Engineering a nanobody against a DUF4352 protein

The target was a DUF4352 domain-containing protein from Alphaproteobacteria. The site considered here spanned several strands and nearby loops, mixing charged side chains with hydrophobic ones.

Target sequence: MLRASAIVLALLLPTTAFAEERTVTIKGGQVSTEVGLTVQVKSIKLGEDATTVRLLASFDSQATNFINMNDEQNAYLAWGDAPEQRLHMRMIGENKWMRVANGQTMEGDLVFPGAVPDDTEKLTLVFNPGQDGDDTNAPGVTVPLDIKP

Starting nanobody, 125 residues: QVQLQESGGGLVQAGGSLRLSCAASGRTDSITYYGWYRQAPGKEREFVATIASDGDTNYADSVKGRFTISRDNAKNTVYLQMNSLKPEDTAVYYCAAWVFSSGGWRPVDKRADYWGQGTQVTVSS

All structures and binding effects below were computed, and none was measured. Residues are numbered sequentially along each chain, without an antibody numbering scheme, and mutations always refer to the binder. The starting nanobody served as the first lead, although it could not be placed reliably on the target.

1. W105Y changed a CDR3 tryptophan whose contacts were unknown. In the prediction, it appeared to impair binding, and the starting design was kept. Tyrosine offered a smaller, more polar ring, but with no dependable model of either complex, the loss could not be traced to a contact.

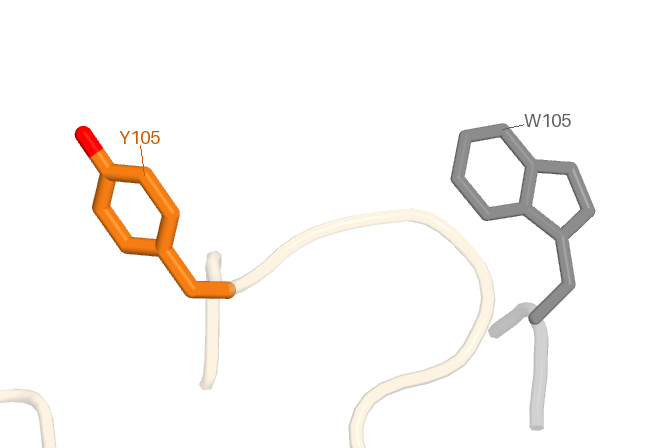
W105Y, with the old binder laid onto the new pose, the old side chain gray and the new one orange; target residues, blue in close-ups, were too distant to draw. Here and below, any dashes link polar atoms that lie close in one sampled model; the text follows the consensus of the predictions, so the two can differ.

2. D56Q+W105V+R106Y altered one CDR2 and two CDR3 residues, none with established partners. For predicted binding, the combination was detrimental, and it was dropped. It removed two charges and shrank the tryptophan, but the binder's placement remained too uncertain to show which mattered.

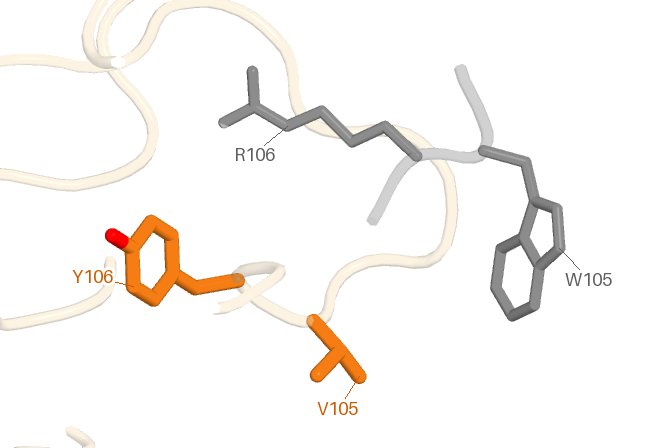
W105V+R106Y, with the old binder laid onto the new pose and no target residue near enough to draw.

3. D54P+W105I+P107R put a proline into CDR2 and took a tryptophan and a proline out of CDR3, again with no known contacts. Its computed effect was to reduce binding, so the lead stood. No reliable complex emerged to explain the result.

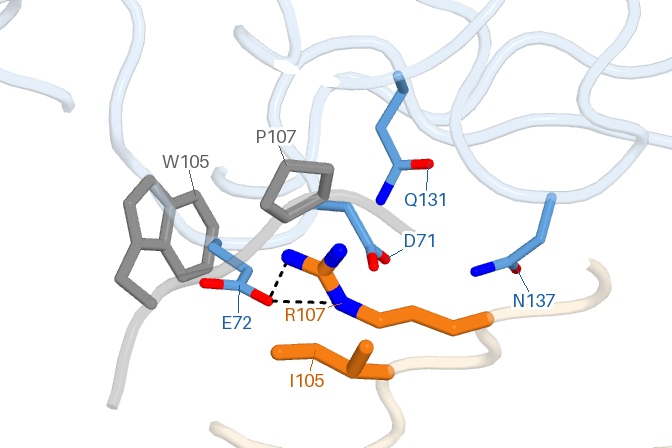
W105I+P107R, with the old binder laid onto the new pose, near target D71, E72, Q131 and N137.

4. S102R+G104S+K110A changed three CDR3 residues whose partners were likewise undefined. Benchmarked against the current lead, this design ranked higher for predicted binding and replaced it. A credible complex now appeared: binder R102 rested against target V111, binder S104 formed a backbone hydrogen bond with target D109, and binder A110 made no lasting contact. Replacing a flexible glycine may have steadied the loop, although no single mutation could be credited.

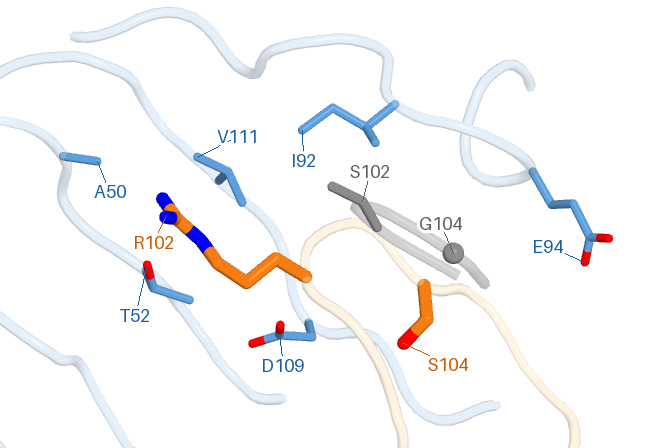
S102R+G104S beside target I92, E94, D109 and V111.

5. R102S+S104R+R106H replaced the CDR3 residue touching target V111 and two whose backbones bonded to target D109 and E107. The variant was predicted to bind far less tightly than the current lead and was discarded. It no longer had a well-defined position on the target. A bulky arginine at binder position 104 may have disturbed the backbone pairing, but the other mutations could also have contributed.

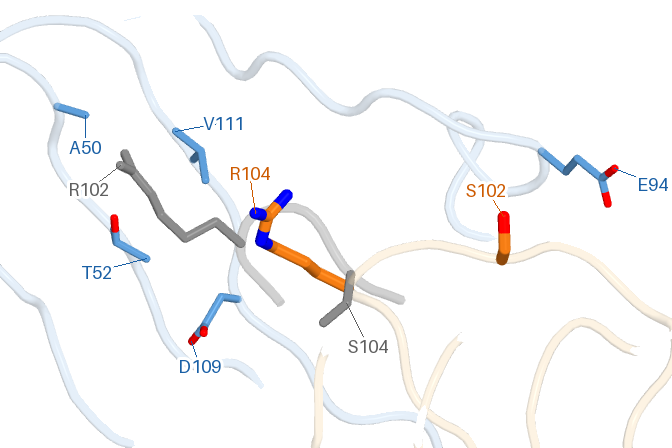
R102S+S104R beside target A50, T52, E94, D109 and V111.

6. A52V+R102K+G103E changed a CDR2 alanine that grazed target R54, the arginine against target V111, and a CDR3 glycine whose backbone bonded to target N95 and D109. Together, these changes decreased modelled affinity and were not kept. The complex again became uncertain, perhaps because glutamate brought bulk and negative charge close to target D109.

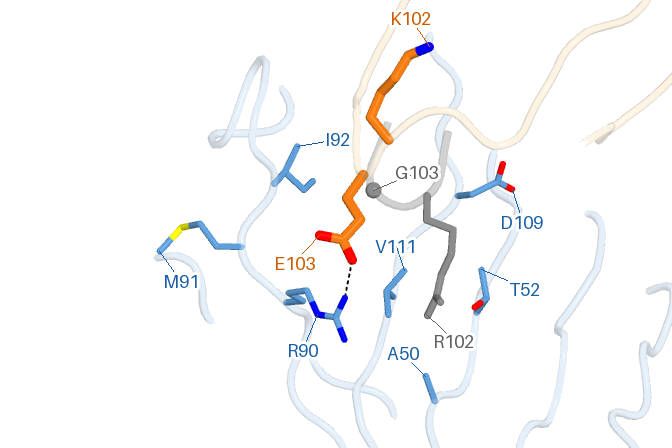
R102K+G103E beside target R90, I92, D109 and V111.

7. T32K+Y33K+R111P introduced two lysines into CDR1 and a proline into CDR3. Of the old residues, only binder Y33 had steady contacts, hydrogen bonding to target R54 and E107 and lying against the latter. The set appeared to improve predicted binding, and this design became the current lead. Binder K32 formed a salt bridge with target E107, while binder K33 and P111 had no steady partners. Binder F100 and V108 gained packing against target D109 and E107, respectively. Positive charge in CDR1 plausibly suited this acidic strand.

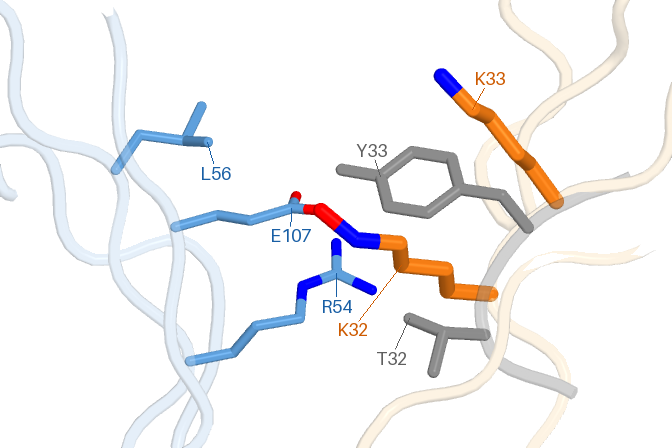
T32K+Y33K beside target R54, L56 and E107.

8. G103H added a side chain to the glycine whose backbone paired with target D109. For computed binding, the mutation was detrimental, and glycine stayed. Histidine preserved the hydrogen bond and added contacts with target R90 and V111, so the contacts did not explain the loss. The loop may have needed a shape that glycine adopts more easily.

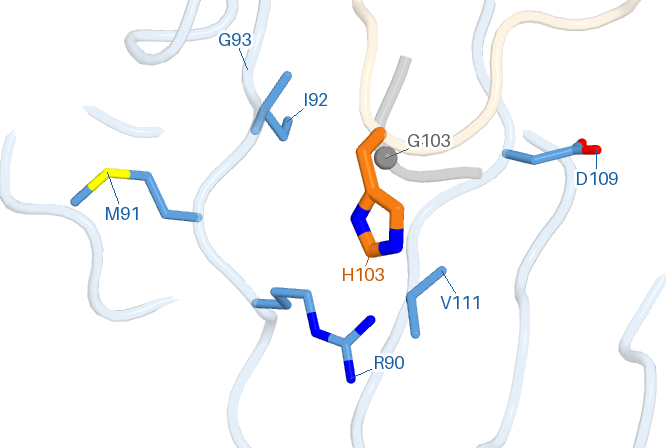
G103H beside target R90, I92, D109 and V111.

9. R102N replaced an arginine that lay against target V111, near the like charge of target R90. Its predicted effect was to leave binding about as it was, and the lead was unchanged. Asparagine still touched target V111, suggesting that this contact did not require a long, charged side chain.

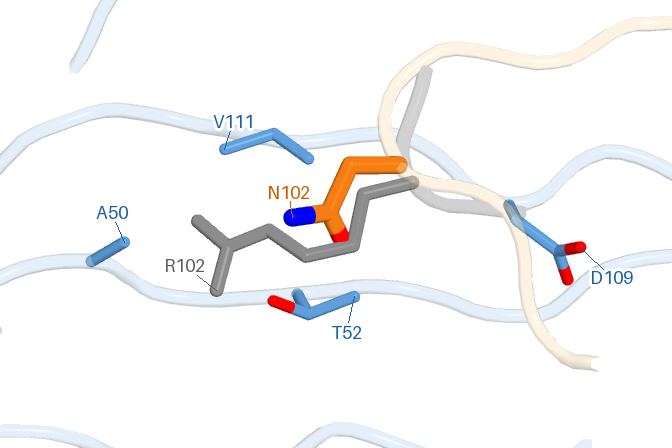
R102N beside target A50, T52, D109 and V111.

10. S53R+R102Y+V108I changed that same arginine, a CDR2 serine without steady contacts, and a CDR3 valine lying across target T105, M106 and E107. The design ranked about equally with the current lead for predicted binding and was not adopted. Binder R53 found no partner, and binder Y102 only brushed target R90 and V111. Binder I108 packed against target T105 alone but kept valine's backbone bond to it, which perhaps mattered more than the lost packing.

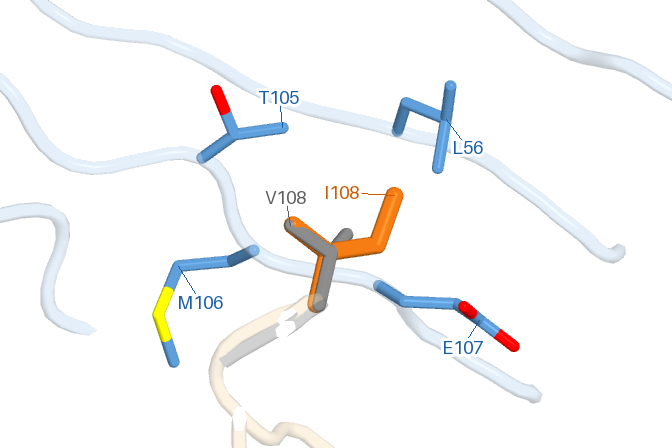
V108I beside target L56, T105, M106 and E107.

11. G103K+W105V+R106Y altered the middle of CDR3. Binder G103 and R106 had backbone bonds to target D109 and E107, respectively. Binder W105 nestled among target residues including L55, A57, M69, I92, M98, V100 and M106, and hydrogen bonded to the backbone of target R99. The variant was predicted to bind far less tightly and was rejected. Its placement became unreliable. Valine probably could not fill the tryptophan's largely hydrophobic pocket, although losing the glycine may also have hurt.

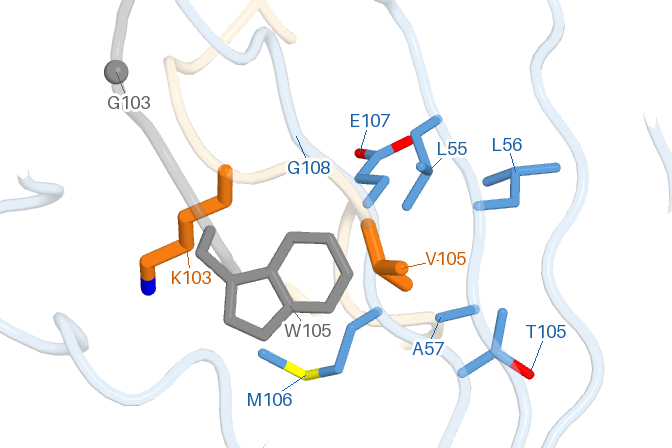
G103K+W105V, laid onto the earlier design's pose, near target L55, A57, M106 and E107.

12. V99D put an acidic side chain in place of a CDR3 valine that had no steady target contact. The change greatly increased computed affinity and was carried forward. Binder D99 had no steady contact either, so its effect was probably indirect, perhaps through loop shape. Binder A52, D54 and D56 now packed against target R54, while binder G103 lost its backbone bond to target D109. In this new lead, both CDR2 aspartates formed salt bridges with target R54, and binder K32 and K33 paired with target D109 and E107, respectively.

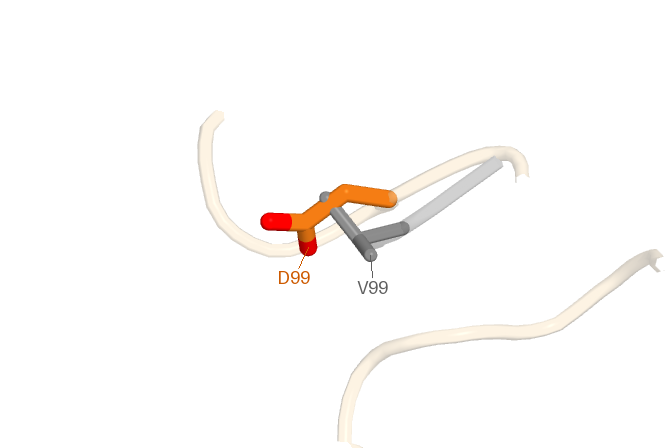
V99D, with the old binder laid onto the new pose and no target residue near enough to draw.

13. K32T+S104G+R106S replaced the lysine paired with target D109, a serine with backbone bonds to target I92 and D109, and an arginine with a backbone bond to target E107. The mutations appeared to impair modelled binding and were dropped. Binder T32 touched target D109 without a salt bridge, binder G104 made only glancing contacts, and binder S106 kept the backbone bond. Elsewhere, binder S53 and W105 gained hydrogen bonds, while binder D56 lost its packing against target R54. The missing salt bridge and backbone pairing likely outweighed the gains.

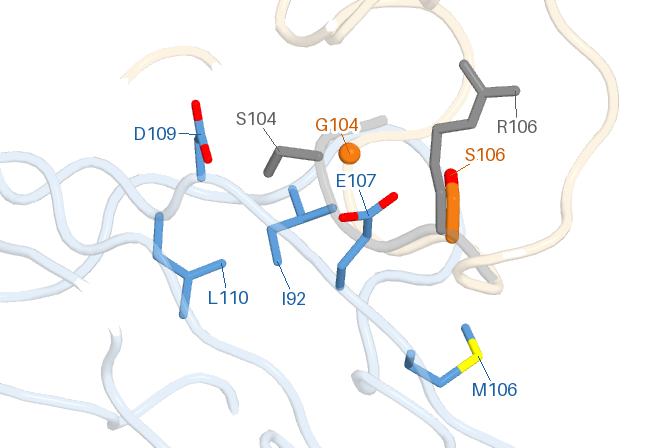
S104G+R106S beside target I92, M106, E107, D109 and L110.

14. V108R exchanged the valine lying across target T105, M106 and E107 for a long, charged residue. For predicted binding, it was roughly neutral, and valine was retained. Arginine lay against target L56 and T105 and preserved the backbone bond to the latter, again suggesting that the main chain mattered most here.

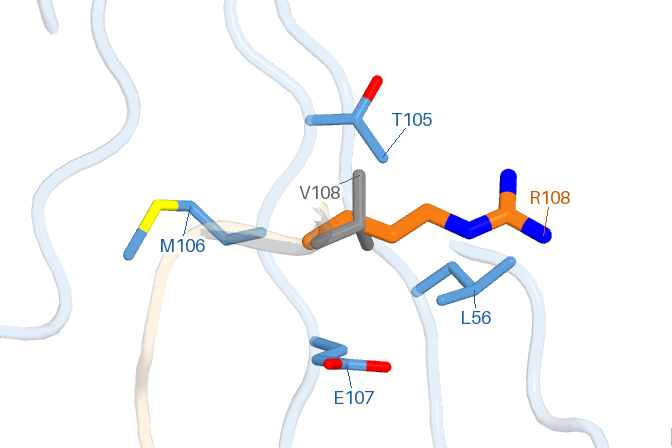
V108R beside target L56, T105, M106 and E107.

15. D54I+R102Q+R106S removed three charges. Binder D54 had a hydrogen bond to target S43 and a salt bridge to target R54; binder R102 now held target E94 by charge and backbone; and binder R106 paired with the backbone of target E107. The computed effect was a large reduction in binding, so the lead stood. Binder I54 merely packed against target R54, binder Q102 lost steady contact, and binder S106 kept the backbone bond. Salt bridges from binder K32 to target D109 and binder D56 to target K42 also disappeared. This broad loss of charge pairing was the likely cause.

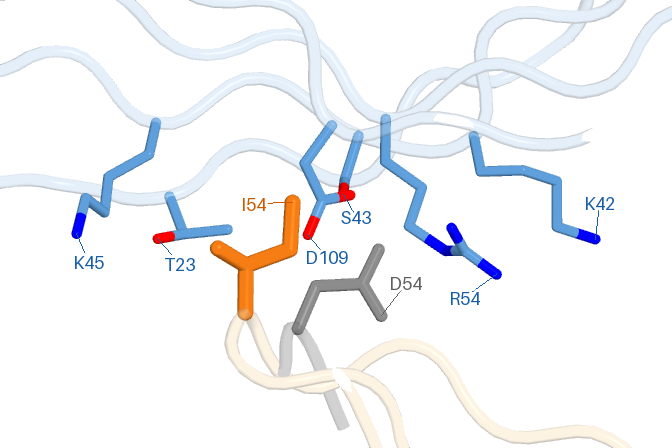
D54I beside target T23, K42, S43 and R54.

16. D54Y+G103Y+S104Y put tyrosines in place of the aspartate bonded to target S43 and R54, the glycine skimming target I92 to E94, and the serine paired with target I92 and D109. The design ranked below the current lead for predicted binding and was set aside. All three tyrosines found packing, and binder Y104 hydrogen bonded to the backbone of target K96. However, the aspartate's salt bridge and the serine's backbone bonds were gone, as was the bridge from binder K32 to target D109. Added aromatic surface apparently could not replace these polar interactions.

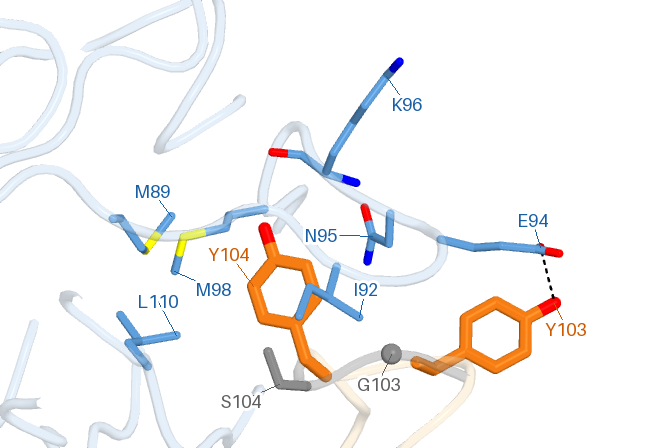
G103Y+S104Y beside target I92, E94, K96, M98 and L110.

Design 12 was the best overall, carrying T32K+Y33K+V99D+S102R+G104S+K110A+R111P. It was predicted to bind far better than the starting nanobody, with a confidently modelled interface.

Final sequence: QVQLQESGGGLVQAGGSLRLSCAASGRTDSIKKYGWYRQAPGKEREFVATIASDGDTNYADSVKGRFTISRDNAKNTVYLQMNSLKPEDTAVYYCAAWDFSRGSWRPVDAPADYWGQGTQVTVSS

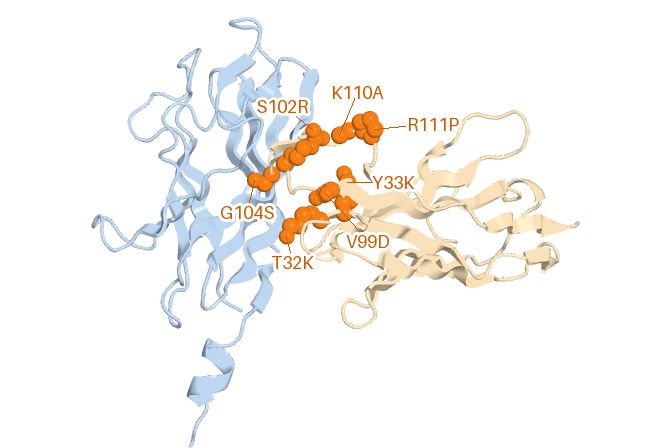
The final complex, with the target pale blue, the binder pale orange and side chains differing from the start shown as orange spheres.

The predictions favored a CDR3 that paired its backbone with a target strand, joining binder S104, R106 and V108 to target D109, E107 and T105, while binder W105 filled the neighboring hydrophobic pocket. Around this core they favored complementary charges: lysines at binder positions 32 and 33 facing target D109 and E107, and aspartates at binder positions 54 and 56 facing the basic patch of target R54 and K42. Aspartate at binder position 99 gave the only predicted gain traceable to one mutation, despite making no steady contact. Binder position 108 tolerated isoleucine or arginine, whereas position 102 was shown to be tolerant only before its arginine paired with target E94. The predictions disfavored replacing binder W105 or G103 and, on the evidence of combined mutations, placing glycine or a bulky residue at binder position 104 or trading salt bridges for hydrophobic packing.